Designing a minibinder against TsaE

An exposed strand edge beside a helix poses two chemical problems: the strand's backbone needs hydrogen-bond partners, while the helix's nonpolar face needs side chains shaped to cover it. Our site, on the tRNA threonylcarbamoyladenosine biosynthesis protein TsaE from a Thiotrichales bacterium, presents both. All structures and binding changes here come from computation, not experiment.

Target sequence: MQQLGATLALAIPKDKVTVIFLHGDLGAGKTTLVQGFIKALGYTGNVTSPTYNLVTEYPSLTPAVYHFDLYRLNSPEELEFMGIRDYFVSSSISLLEWPENGRGCLPVADIEITIAIQDISRVVNIKQL

Starting binder, 63 residues: QRETRIVDFTPEAAVKLVLAMRKNGNRGGGEREINIRIDEEYFDNDDSFDALIKAVKAEFRKQ

Predicted structure:
């Protein structure tokens, strides 16, 4: 899964705004994909899903990377209170876990990724929009 | 790529994926859908990760 994340990082343009939605059940591998993506861009620290803060920022990367986890989002209005639209105004890459919880308050995704669990393997569907 | 099929994730498949995604963005060709199978053996191998990055970068130099 991390190697697929790294592959996607190499495919993404670095001079515009790219929004990536990550769908899948708990344990499907969404955060593992994000780890590979961010590591491939040169980040050397720990990559974990945001706990209760909704977003982790990687501003030292070029472009900046934002990792969202909306699993614990109570309502889409919380996204407005955090100023989520400010993350999408300049060259950046945003990876959003559980984007369905923010429906109505998120930008249109450029890439939608769905991870399905099949026993001990995963089937990853990648839509480029 | 007119058909939706599941391919095993290999270094070769990774290179093809990068090229396909970059080509679709340049052509403005609408939606593209790709399905990849990843087996449980693909976690935490740093040598495979580095080999993948090198293979993709080498392919870009041929363009």
């Amino acid at each position: 899964m991390q190697q697929l994340g790294a592959t996607l990082a190499l495919a993404i343009p670095k001079d515009k705004v790219t929004v990536i939605f990550l769908h899948g059940d708990l344990g499907a591998g969404k955060t593992t994909l994000v780890q590979g993506f961010i590591k491939a861009l040169g980040y050397t620290g720990n990559v974990t899903s945001p706990t209760y803060n909704l977003v982790t920022e990687y501003p030292s990367l070029t472009p900046a990377v934002y990792h969202f986890d909306l699993y614990r989002l109570n309502s889409p209005e919380e996204l407005e209170f955090m100023g989520i639209r400010d993350y999408f105004v300049s060259s950046s890459i945003s990876l959003l876990e559980w984007p369905e919880n923010g429906r109505g308050c998120l930008p249109v995704a450029d890439i939608e990724i769905t991870i399905a669990i099949q026993d001990i393997s995963r089937v990853v569907n990648i839509k480029q929009l | 790529q007119r058909e939706t099929r599941i391919v095993d994730f290999t270094p070769e498949a990774a290179v093809k994926l990068v090229l396909a995604m970059r080509k679709n963005g340049n052509r403005g060709g609408g939606e593209r859908e790709i399905n990849i199978r990843i087996d449980e053996e693909y976690f935490d191998n740093d040598d495979s990760f580095d080999a993948l990055i090198k293979a993709v970068k080498a392919e870009f130099r041929k363009q």

The binder pairs its strand with the target's strand from R122 to Q128 and lays two helices against the target's first helix. Each mutant is made from the best design so far, called the template.

We begin with R32→L and L52→V. In the binder's strand, R32 pairs backbones with target Q128, while L52, in the second helix, touches target Q3. Against the starting design, predicted binding is better, and this becomes the template. Both contacts persist, and the binder's loop residues Y42 and F43 now reach target Q3 and M1, respectively. The benefit may therefore be indirect, and neither mutation can claim it alone.

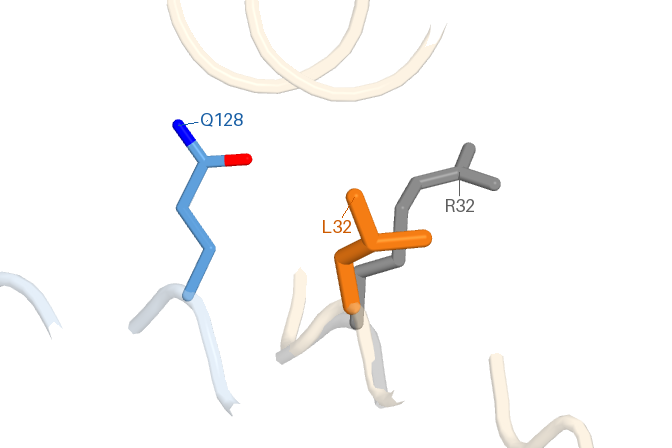
R32→L beside target Q128, with the old side chain gray, the new one orange and the target blue. Dashes in these pictures mark polar contacts in a single prediction; the text counts only contacts that most of the models share.

Next come L32→T and F49→T. L32 holds the backbone bond to target Q128, and F49, in the second helix, nestles among target Q2, Q3, A6, G36, K39 and A40. The calculation suggests poorer binding. T32 keeps its bond, but T49 reaches only target Q2 and Q3, and binder D46 loses its salt bridge to target K39. Threonine is probably too small to span the two target helices.

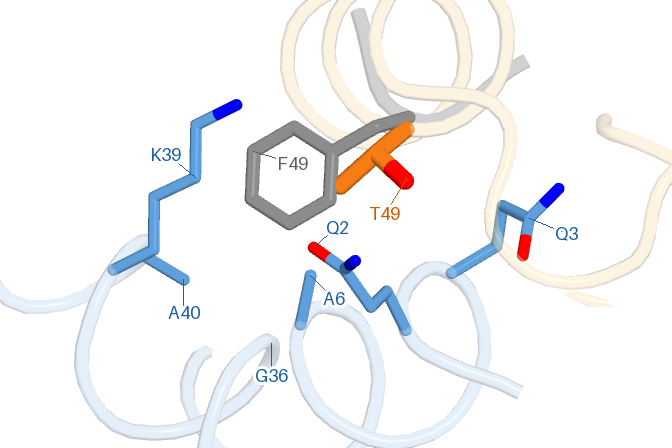
F49→T among target Q2, Q3, A6, G36, K39 and A40.

Consider F9→S, R37→Y and I38→Q. Loop residue F9 covers target Q3 and L4. In the strand, R37 touches target S121, and I38 rests on target M1 and L4 while pairing with R122. In this mutant, interaction is predicted to be disfavoured. The binder shifts: Q38 bonds to target D119 and I120, S9 only grazes target Q3, and Y37 stays on target S121. Polar replacements for two hydrophobic anchors may explain the slip.

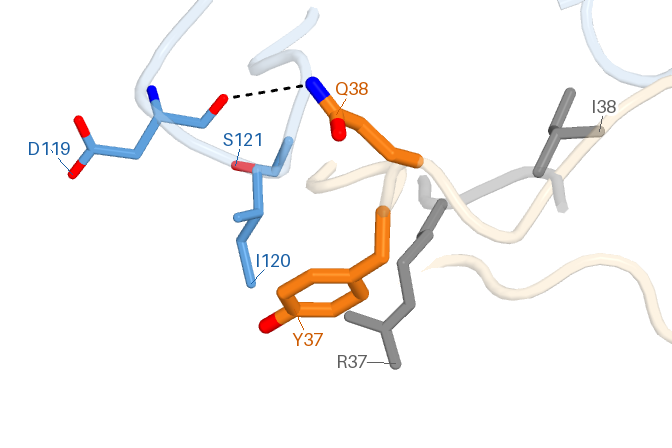
I38→Q and R37→Y near target D119, I120 and S121, with the old binder laid onto the new pose.

Now take L17→V, Y42→R and V56→I. L17, in the first helix, touches target T7, Y42 makes a backbone hydrogen bond to target Q3, and V56, in the second helix, meets target L10. Following these mutations, the target is expected to be bound better, so all three enter the template. V17 keeps its contact, and R42 has no lasting partner, but binder F43 takes over the bond to target Q3. I56 covers target T7 as well as L10, so fuller packing plausibly contributes.

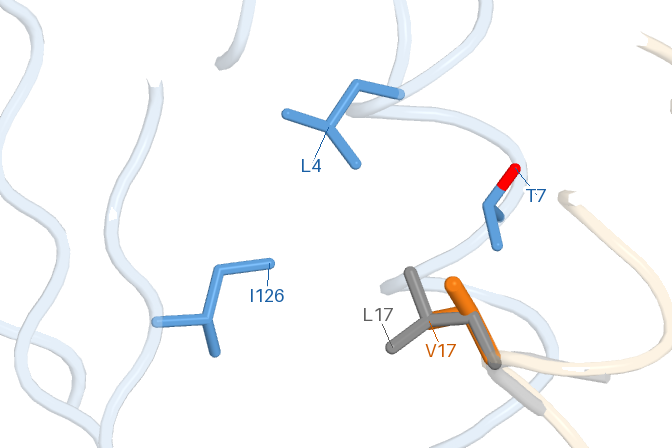
L17→V near target L4, T7 and I126.

M21→F and E40→P alter the first helix and the loop after the strand. M21 sits among target L8, A11, I111 and Q128, while E40 bonds to the backbone of target M1 and touches R122. The result is predicted to be a far looser binder than the template. No reliable placement emerges, so new contacts cannot be read. A rigid ring may not fit where methionine bends, or proline may strain the loop.

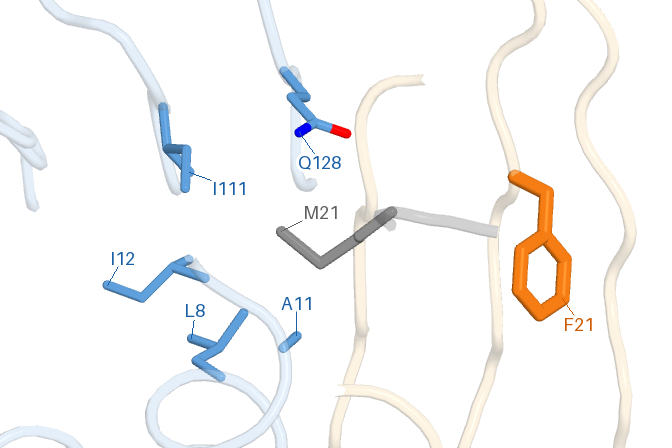
M21→F laid onto the earlier pose, near target L8, A11, I12, I111 and Q128.

Another mutant combines F9→K, E40→A and F43→W, all in loops. F9 covers target Q3, L4 and T7, E40 meets target M1 and R122, and F43 lies against target Q3. Together the changes greatly decrease predicted affinity. Again the complex cannot be modelled with confidence. Placing a charge against target L4 is one plausible cost, and tryptophan's bulk another.

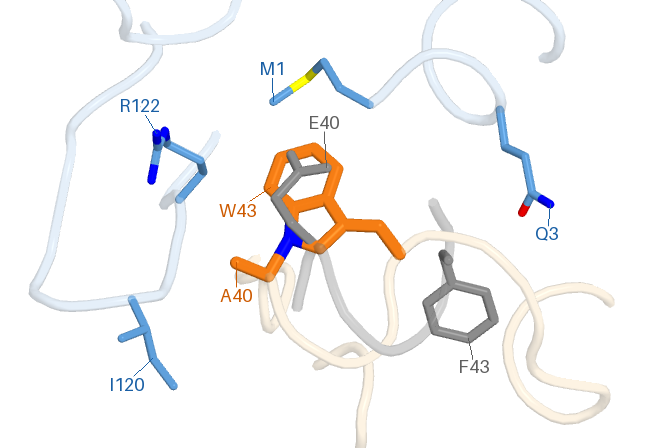
F43→W and E40→A near target M1, Q3, I120 and R122.

Now pair I34→L with E40→P. Strand residue I34 shares a backbone bond with target I126, and E40 contacts target M1 and R122. Compared with the template, predicted binding is about equivalent, and the template stays. L34 keeps the bond and adds packing on target I126, while P40 only brushes target I120 and S121. Proline seems tolerable here, which points to M21→F as the likelier cause of the earlier collapse.

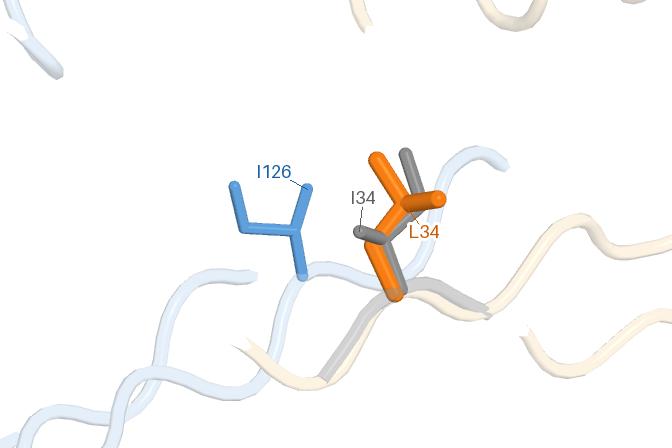
I34→L beside target I126.

Turn to D44→N, D46→Y and F60→W. Loop residue D44 grazes target Q3. In the second helix, D46 forms a salt bridge with target K39, and F60 touches target L10. Modelling suggests poorer binding. W60 keeps its contact, but neither N44 nor Y46 finds a stable partner. Losing the charge pair is the most evident explanation, though it is not tested alone.

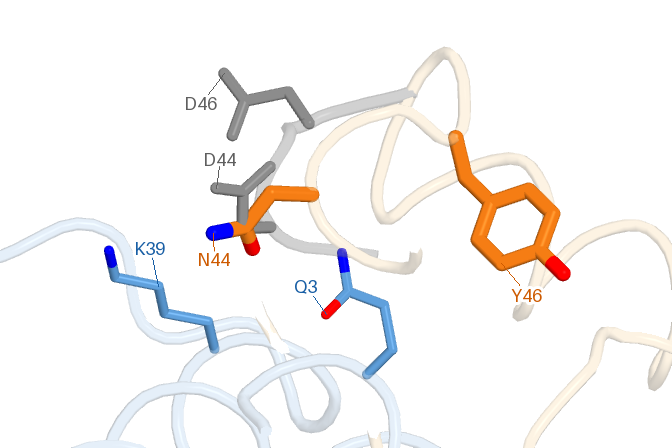
D44→N and D46→Y near target Q3 and K39.

A14→L and R37→N change a first-helix residue lying on target T7 and a strand residue hydrogen-bonded to target S121. With this pair, the computed interaction is disfavoured. L14 still meets target T7, but N37 merely skims target R122 and V123, and binder I38 leaves target L4. Asparagine is probably too short to replace arginine, although the larger leucine may also disturb the fit.

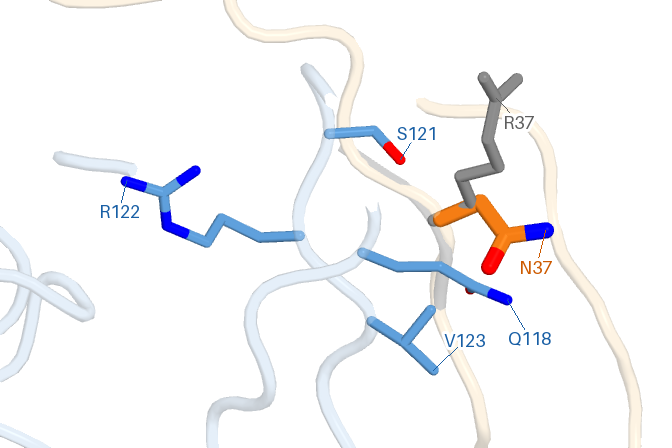
R37→N near target Q118, S121, R122 and V123.

Next are N24→K and R42→Y. N24, in the first helix, hydrogen-bonds to target Q128, while loop residue R42 has no steady partner. After these mutations, the target is predicted to be bound far better, and the mutant becomes the template. K24 lies along target Q128 and bonds to the backbone of L129. The restored Y42 touches target Q3 and pairs backbones with M1, and binder F43 pairs with target M1 and Q2. Lysine's reach and a better-seated loop may secure opposite ends of the interface, but their shares cannot be separated.

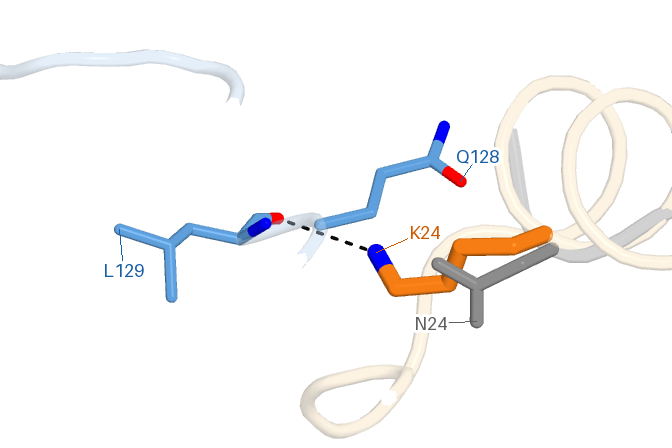
N24→K beside target Q128 and L129.

Consider I36→V, F49→M and F60→L. Strand residue I36 pairs with target V124, F49 spans the two target helices, and F60 now scarcely reaches target L10. The resulting binder is modelled as looser than the template. V36 and L60 behave like their predecessors, but M49 misses target G36 and A40. A flexible chain probably fills this space less well than a flat ring.

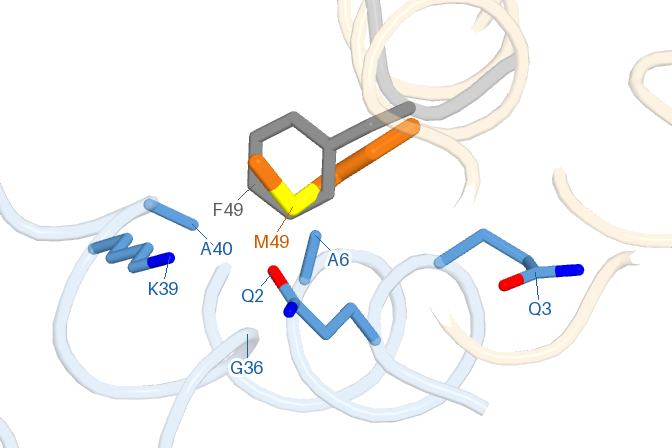
F49→M among target Q2, Q3, A6, G36, K39 and A40.

Now combine E31→S with I36→V. E31, just before the strand, rests on target K127 and L129, and I36 pairs with target V124. These changes decrease the binder's predicted affinity. S31 makes only glancing contact, and although V36 keeps its bond, binder Y42, N45 and S48 lose contacts with target Q3. Either shortened side chain could be responsible, and the local contacts do not explain those distant losses.

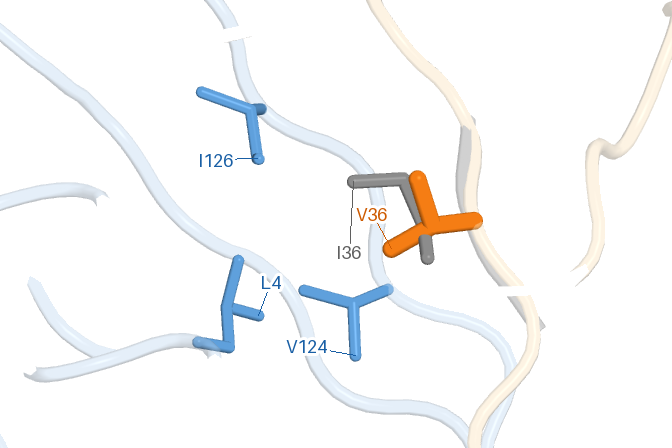
I36→V near target L4, V124 and I126.

E31→S also appears with D46→L, altering the residue on target K127 and L129 and the salt-bridge partner of target K39. Relative to the template, predicted binding is far worse. S31 retains only target L129, L46 hardly reaches target K39, and binder Y42 loses its bond to target M1. Both mutants that replace D46 fare poorly, suggesting that its negative charge matters.

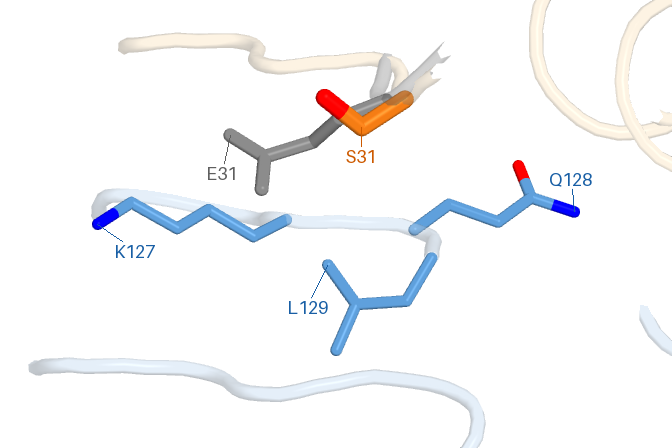
E31→S near target K127, Q128 and L129.

Take I36→V with F43→L. I36 pairs with target V124, while F43 bonds to the backbone of target M1 and Q2 and fits against M1, G29, T32 and R122. The prediction suggests poorer binding. V36 stays paired, but L43 keeps only its packing on target M1. The ring probably helps seat the loop, though I36→V, present in three weaker mutants, may carry its own cost.

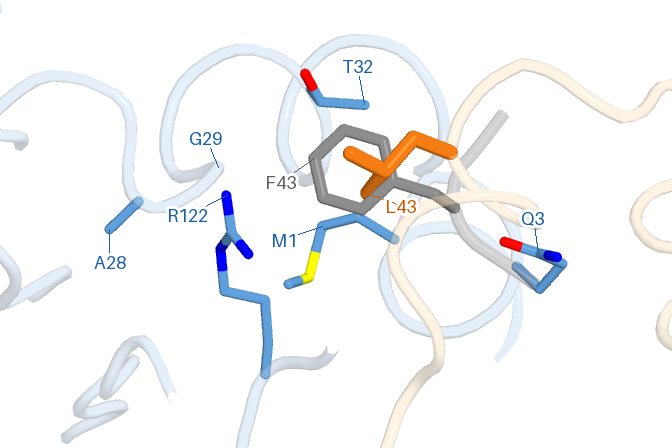
F43→L near target M1, Q3, A28, G29, T32 and R122.

Another combination is E41→I, F43→W and I56→L. Loop residue E41 grazes target Q3, F43 occupies its niche by target M1, and I56 covers target T7 and L10. Here interaction is expected to be strongly disfavoured. I41 has no steady contact, W43 touches target M1 and Q3 without the backbone bonds, and L56 loses target T7. Shape, it seems, matters beyond hydrophobicity.

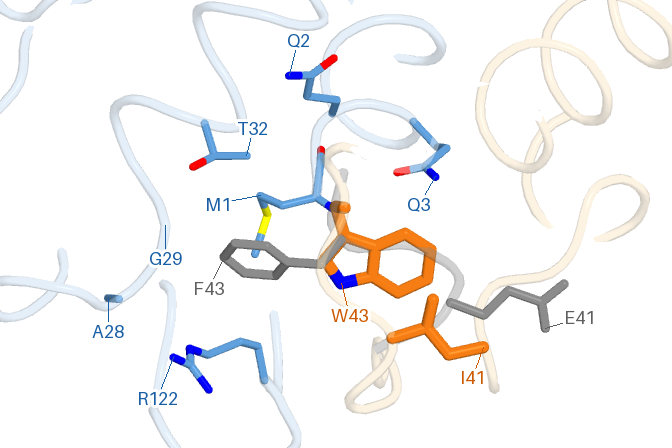
F43→W and E41→I near target M1, Q2, Q3, A28, G29, T32 and R122.

I38→V, F43→L and F49→M change three hydrophobic anchors: I38 on target M1 and L4, F43 by target M1, G29 and T32, and F49 between the target helices. Following these mutations, the target is predicted to be bound far worse. V38 loses target L4, L43 loses target Q2, G29 and T32, and M49 loses target G36 and A40. The packing losses probably add up.

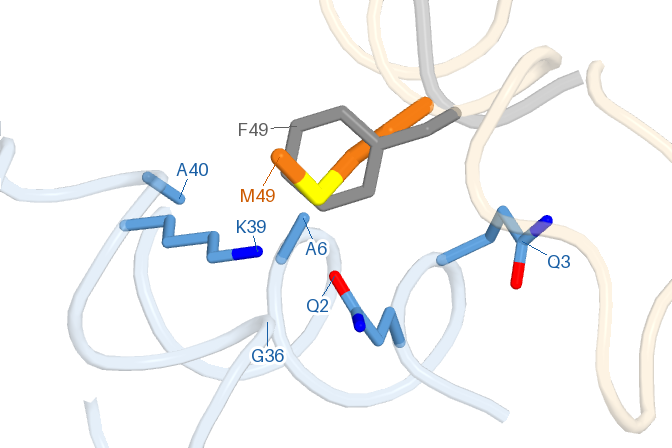
F49→M beside target Q2, Q3, A6, G36, K39 and A40.

Now consider E33→R, D39→S and I53→T. Strand residue E33 bonds to target N125 and lies against K127, loop residue D39 skims target S121, and I53, in the second helix, covers target A6 and A40. This mutant is computed to bind more loosely than the template. R33 loses the hydrogen bond and puts positive charge beside target K127, S39 changes little, and T53 makes only faint contact. Repulsion and lost packing are both plausible causes.

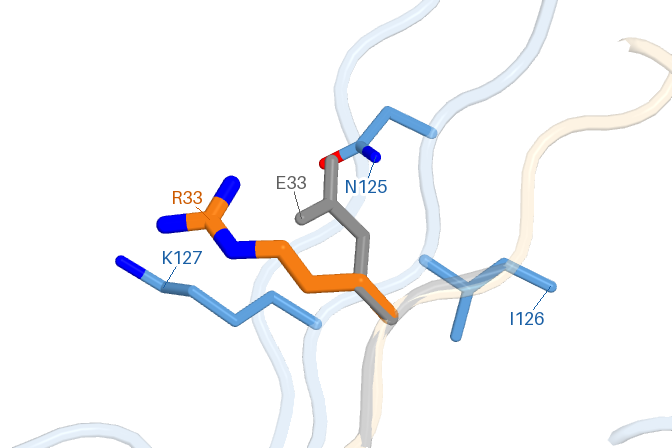
E33→R beside target N125, I126 and K127.

The best design is thus the template produced by N24→K and R42→Y. It differs from the start by L17→V, N24→K, R32→L, L52→V and V56→I, and is predicted to bind far better, with a confidently modelled interface.

Final sequence: QRETRIVDFTPEAAVKVVLAMRKKGNRGGGELEINIRIDEEYFDNDDSFDAVIKAIKAEFRKQ

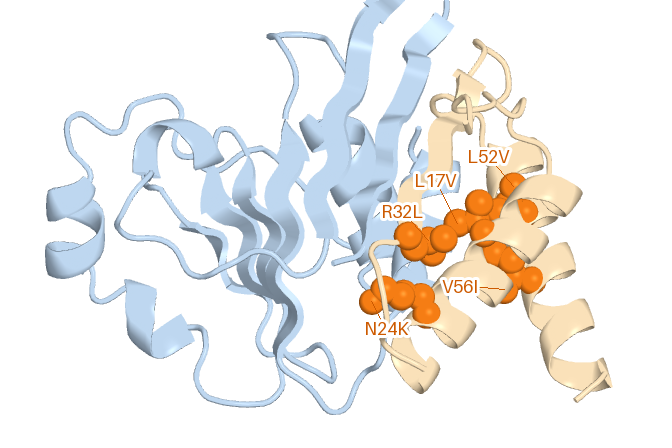
The final complex, with the target pale blue, the binder pale orange and side chains that differ from the start as orange spheres.

What does this target want? The predictions favour a binder strand whose positions 32, 34, 36 and 38 pair with target Q128, I126, V124 and R122, flanked by closely fitted hydrophobic side chains. These are phenylalanine at binder positions 9, 43 and 49, flexible methionine at 21, and isoleucine at 38, 53 and 56. At the edges they favour lysine at 24 together with tyrosine at 42, an acid at 46 facing target K39, and glutamate at 33 beside target N125 and K127.

Because the mutations come in groups, each preference is an inference. With that caution, the predictions argue against shrinking the hydrophobic anchors or making them polar, placing bulkier rings at binder positions 21 or 43, removing the salt bridge, and setting a positive charge beside target K127.